Biochemist: The target is a Micromonospora protein containing a DNA polymerase ligase N-terminal domain: MAPAFVLHDHRKPRPHFDLRLEEDGVLRSWAVPRGLPDNPGDNRLAIAVPDHDLDHLTYEDVDKSIADIGTWEEHDRTDRRMLFTLHGRTGSRRYALIRTGEGWLLHLTKQQPPDDLEASP

The starting design is a 92-residue minibinder: MSLKDLSFENVEKIVDKEKPEYKVKKEGNKLIIEITFKLKSGGEIKFRRVFEGDKEELKEIAGDKSKFKKQQVENAFEAIAYKLEAEVEKNQ

The predicted pose of the binder on its target:
């Protein structure tokens, strides 16, 4: 089965998003204060946070809701970078998570798969 | 003032976001940025990031220099704000 991802819209300590990717029986997690990048070539800050249990995949409460959910697919990985696609509710987009020393950058790649973007109006 | 008194709105009023010092250096396969924010009360906060890759990877990441600088300044401010507000929440 393809591994799951969830994007949580989280309202504390301040409004931000959490990107969570299922891997090795846990949810690898990053805070992404401004959310996923919207335009190819754009960069957003990502902050690594502790892994979460898999039951967090569908977790919601008054301060946390699911903004997107689906599967993800890894294409390439090094100790500093992972290239992957998120297959979400409205379509698919390819990203890179890039280590920047003490932090991370979430990059929406300039080249996107032509058949995987299924936007819903 | 302690860090626990800061919030997103307070950080914007304490840190001079409009005139950060921005330094960029290329060292081999590394693009190193350092952003310094002045505190309105005096002092500084520094934000440093290192991007590593070959020429094409760094060109993909950085793109337009002016746009990249703006993005990194915004990211630095958000990182500082997020970290400070996370620390305040833990202590309450």

Where do they meet?

Structural biologist: The binder's third strand pairs with the target backbone at T100, and its second helix lies by target R81, I98 and H107. Its third helix runs past target D42, N43, L45 and R34 toward P13 and R14. All structures and outcomes here are computed, not measured.

Biochemist: Is A86V a gain or a loss for binding?

Structural biologist: Seemingly neither; the prediction is a wash. Binder A86, in the third helix, has no steady target contact, and valine only grazes target P13, probably too lightly to matter. The starting design remains the reference.

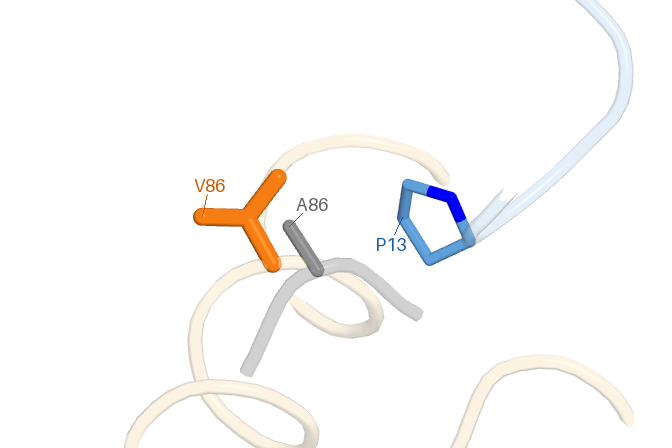
A86V beside target P13, with the old side chain gray, the new one orange and target residues blue. Here and below, any dashes link polar atoms that lie close in one sampled model; the text counts only contacts that most of the models share.

Biochemist: How would you describe the impact of Q71P?

Structural biologist: Strongly negative, in the prediction. Binder Q71 hydrogen-bonds to target N43 from the third helix, while the proline variant cannot be placed reliably on the target. Proline cannot make that bond and may also strain the helix.

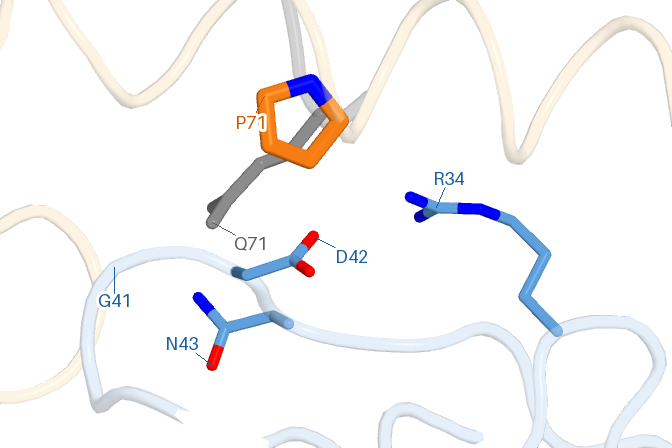
Q71P with target R34, G41, D42 and N43.

Biochemist: How does G53L change binding?

Structural biologist: It boosts predicted binding. The glycine, in the loop after the third strand, has no lasting contact, whereas leucine rests against target R81 and I98. Binder I61 also gains packing on target H107, and binder E60 a backbone hydrogen bond to target K110. Leucine plausibly covers a nonpolar patch that glycine leaves bare. This becomes the reference.

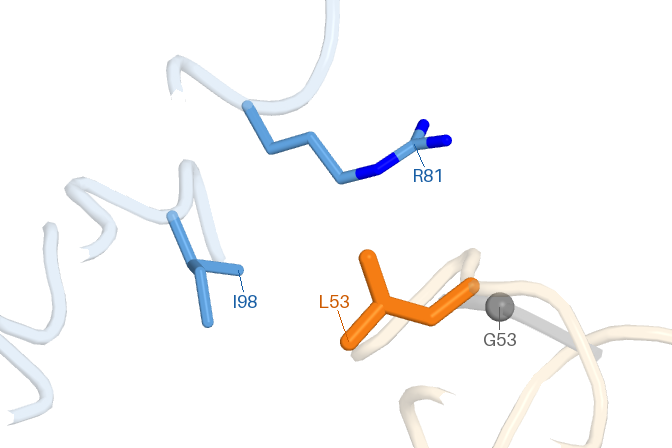
G53L with target R81 and I98.

Biochemist: Does R49H/E85F damage binding?

Structural biologist: It does; modelled binding suffers. In the third strand, histidine keeps the arginine's hydrogen bond and packing with target T100. In the third helix, phenylalanine lies against target P13 and R14 but gives up the glutamate's salt bridge to R14. That lost charge pair is the likelier cause, though the substitutions come together.

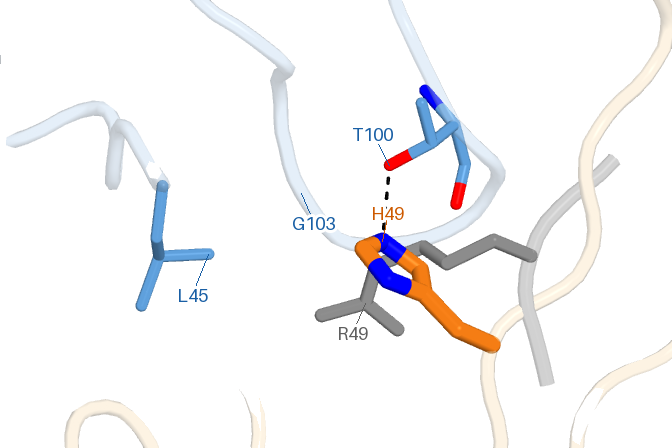
R49H with target L45, T100 and G103.

Biochemist: Verdict on S7N/L53A?

Structural biologist: Very detrimental, by prediction. Position 7, in the first helix, has no steady contact either way. Alanine at 53 loses the leucine's packing on target R81 and I98, and binder I61 lets go of target N43 and I98. Alanine is probably too short for this patch, although S7N could contribute.

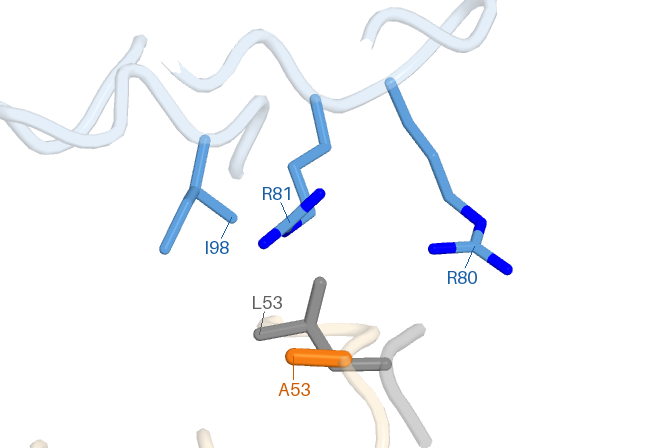
L53A with target R80, R81 and I98.

Biochemist: Would you call E60P/E89R a gain or a loss?

Structural biologist: Seemingly a heavy loss, with no dependable binding arrangement predicted. In the reference, binder E60 hydrogen-bonds to target H107 and K110, and binder E89, late in the third helix, touches target P13. Proline would remove the carboxylate and could distort the second helix, while arginine reverses a charge near target R14. Either could be responsible.

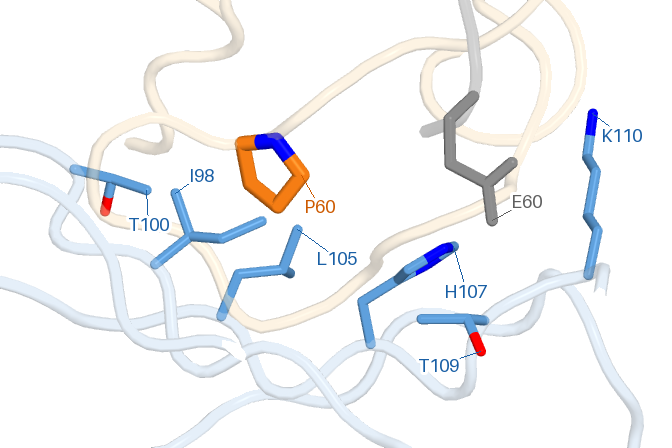
E60P laid onto the earlier design's pose, with target I98, T100, L105, H107, T109 and K110.

Biochemist: What is the impact of Q71E/E85D?

Structural biologist: Positive, the prediction suggests. Glutamate at 71 keeps the hydrogen bond to target N43 and adds one to its backbone, despite the like charge of target D42 nearby. Binder K67 gains a bond to the backbone of target G41. Aspartate at 85 preserves the salt bridge to target R14 and also touches P13. The richer hydrogen bonding may explain the gain, but neither substitution is isolated. Both enter the reference.

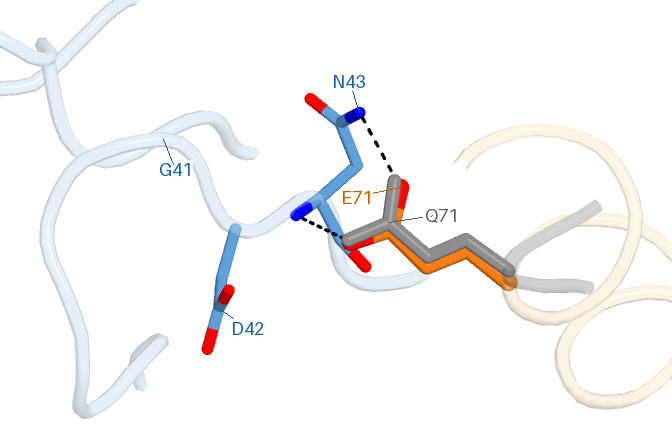
Q71E with target G41, D42 and N43.

Biochemist: Briefly, how does I61L/E71N change binding?

Structural biologist: It sharply erodes predicted binding. Leucine, in the second helix, still meets target I98 and H107, but the backbone bond from position 61 to target N43 disappears. The shorter asparagine at 71 holds only the N43 backbone. Binder K67 loses target G41 and D42, and binder N75 trades its bond to the backbone of target L45 for one to N43. This polar network seems sensitive to side-chain length and shape.

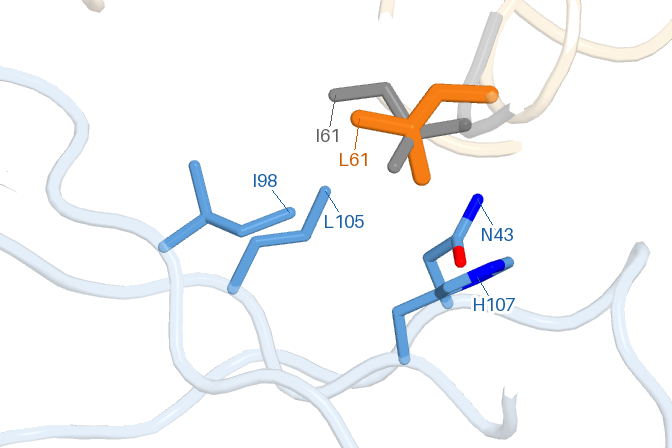
I61L with target N43, I98, L105 and H107.

Biochemist: Does F51Y/E60D harm binding?

Structural biologist: It does; computed binding weakens. Tyrosine, in the third strand, sits on target T100 and L105 as phenylalanine does, and aspartate retains the glutamate's bonds to target H107 and K110. Binder E52 loses packing on target R80, while binder E57 gains a salt bridge to it. These contacts don't clearly explain the loss.

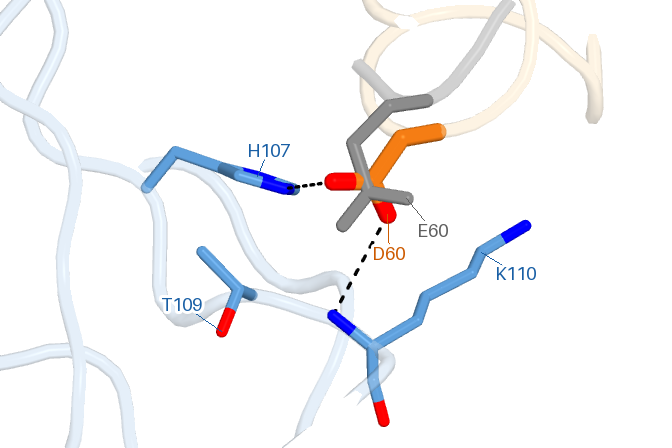
E60D with target H107, T109 and K110.

Biochemist: Your verdict on L53M/K67E?

Structural biologist: Severely detrimental, as modelled. Methionine touches target I98 as leucine does, though binder I61 loses that contact and binder R49 its hydrogen bond to target T100. Glutamate at 67, in the third helix, forfeits the lysine's salt bridge to target D42 and its bond to the G41 backbone. I suspect mainly the acid placed near D42, but cannot clear the methionine.

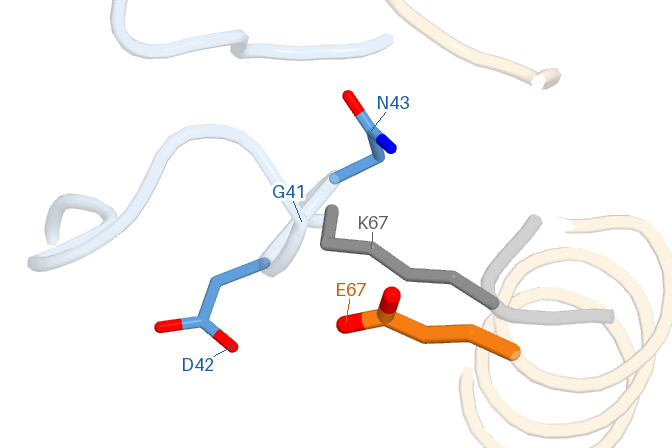
K67E with target G41, D42 and N43.

Biochemist: Is E57S/E60N a gain or a loss?

Structural biologist: Seemingly a loss in predicted binding. Both acids belong to the second helix: E57 pairs with target R81, and E60 hydrogen-bonds to target H107 and the K110 backbone. Their shorter, neutral replacements merely brush those partners, suggesting that this basic surface favors negative charge.

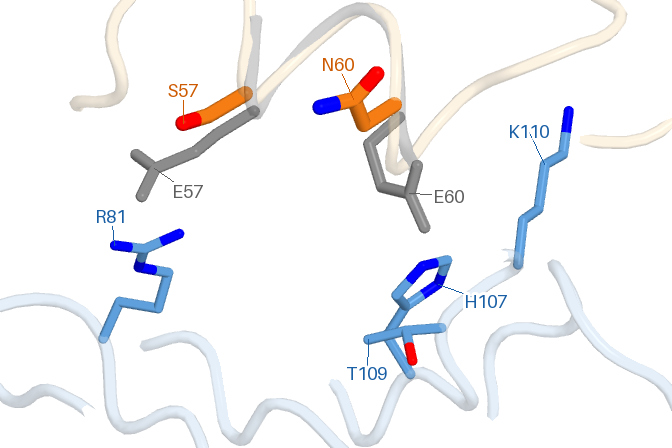
E57S/E60N with target R81, H107, T109 and K110.

Biochemist: How would you describe the effect of E9K?

Structural biologist: Negligible, going by the prediction. Binder E9, in the first helix, only skims target R14, and lysine makes no steady contact. Binder F8 also leaves R14, while binder N75 picks up target R44. Position 9 looks too peripheral for its charge to matter much, and the reference stays.

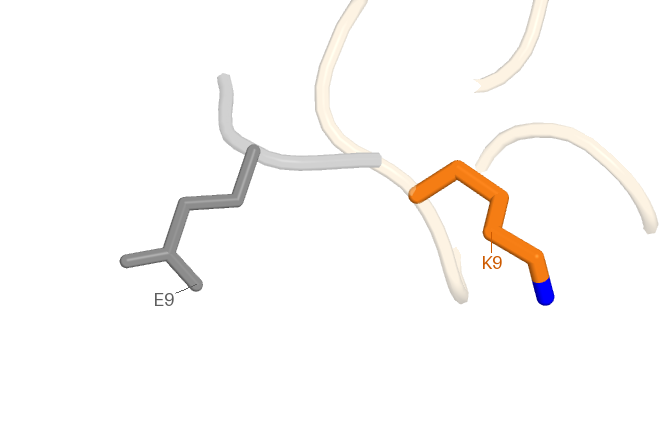
E9K, with the old binder laid onto the new pose and no target residue close enough to draw.

Biochemist: In short, what does E52D/E71K do to binding?

Structural biologist: It erodes modelled binding. Aspartate at 52, in the third strand, still touches target R80 but loses the salt bridge. Lysine at 71 pairs with target D42, yet abandons the hydrogen bonds to target N43 and approaches the like-charged target R34. Binder K67 loses its own bridge to D42, so the new charge pair may simply displace an old one.

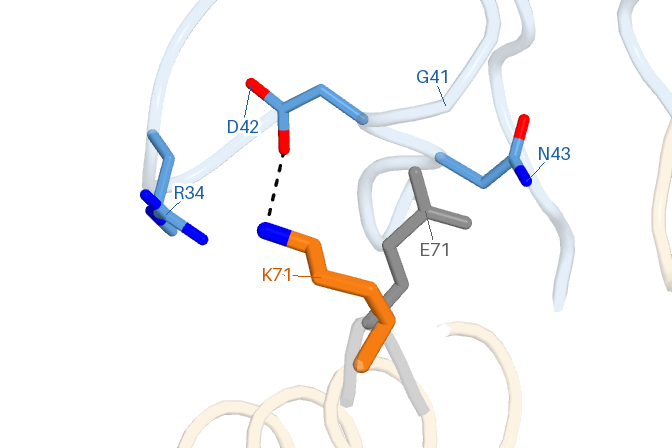
E71K with target R34, G41, D42 and N43.

Biochemist: Does R49L damage binding?

Structural biologist: It doesn't; predicted binding is stable. Leucine still leans on target T100, without the arginine's hydrogen bond or its contact with target G103, and binder F51 slips off target L105. That hydrogen bond appears dispensable, perhaps because binder V50 pairs with the T100 backbone. The reference keeps arginine.

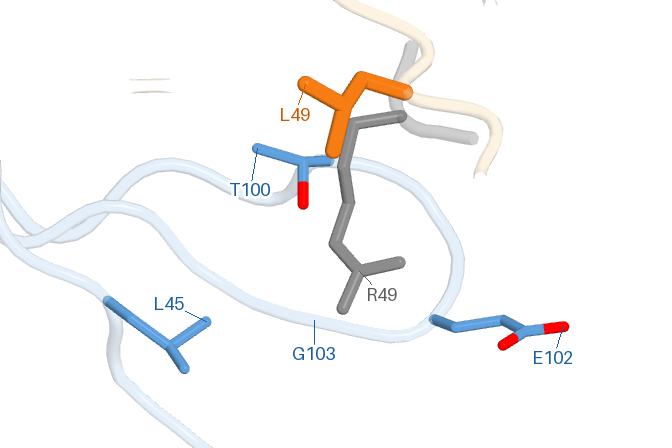
R49L with target L45, T100, E102 and G103.

Biochemist: And the verdict on E71P/E78D?

Structural biologist: Detrimental, in the model. Proline stays at the interface this time, against target D42 and N43, but makes none of the glutamate's hydrogen bonds. Binder I61 and K67 also lose their bonds to target N43 and G41. Aspartate at 78, further along the helix, keeps the salt bridge to target R34 and adds contact with P33, so proline is the likelier culprit.

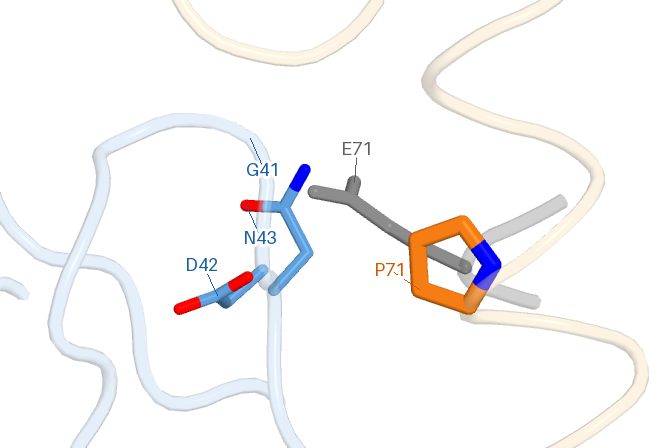
E71P with target G41, D42 and N43.

Biochemist: Is D54P/A86E a gain or a loss, in your view?

Structural biologist: Seemingly a gain in predicted binding. Loop position 54 has no steady target contact before or after, and glutamate at 86 loses the alanine's faint touch on target P13. Binder N75 gains packing on target R44, while binder F8, A79 and Y82 each shed some. The contacts don't explain the gain. Proline might stiffen the loop, or glutamate might suit the positive charge around target R14. This becomes the reference.

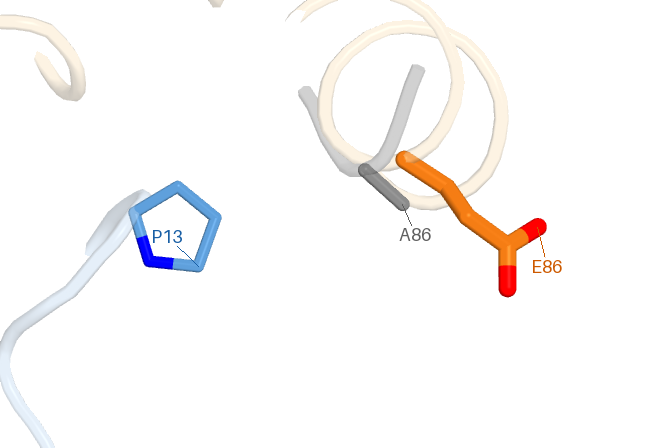
A86E with target P13.

Biochemist: Which design comes out best overall?

Structural biologist: That one, carrying G53L/D54P/Q71E/E85D/A86E. It has a confidently modelled interface and is predicted to bind far better than the start.

Its sequence is: MSLKDLSFENVEKIVDKEKPEYKVKKEGNKLIIEITFKLKSGGEIKFRRVFELPKEELKEIAGDKSKFKKEQVENAFEAIAYKLDEEVEKNQ

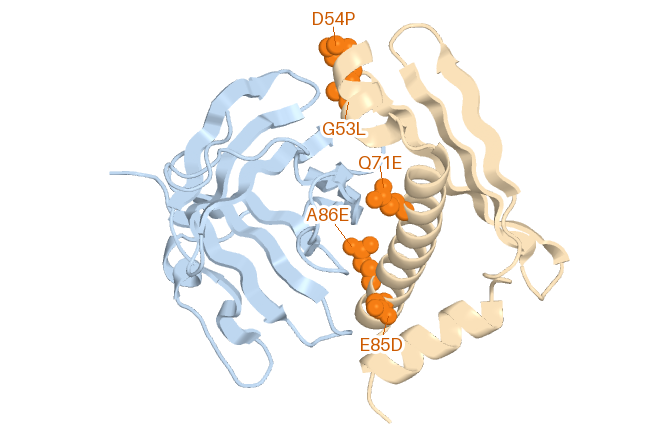
The final complex, with the target pale blue, the binder pale orange and side chains that differ from the start as orange spheres.

Biochemist: So what does this target want from a binder?

Structural biologist: The predictions favor a strand pairing with target T100 through binder V50, with nonpolar F51, L53 and I61 covering the area around target I98 and L105. Leucine at 53 has the clearest support, since it helps on its own.

They also favor binder acids facing basic target residues: E57 at R81, E60 at H107 and K110, E74 and E78 by R34, and D85 at R14. Around target G41 to N43, the preferred pair is lysine at 67 for D42 and glutamate at 71 for hydrogen bonds to N43. Binder N75 and Y82 continue the interface over target L45 and I47, though neither is varied. Binder positions 9, 49 and 86 tolerate some change.

The predictions argue against proline at 71. From paired substitutions, and so less firmly, they also discourage proline at 60, a small residue at 53, an acid at 67, asparagine or lysine at 71, and removing the charges at 57, 60 or 85.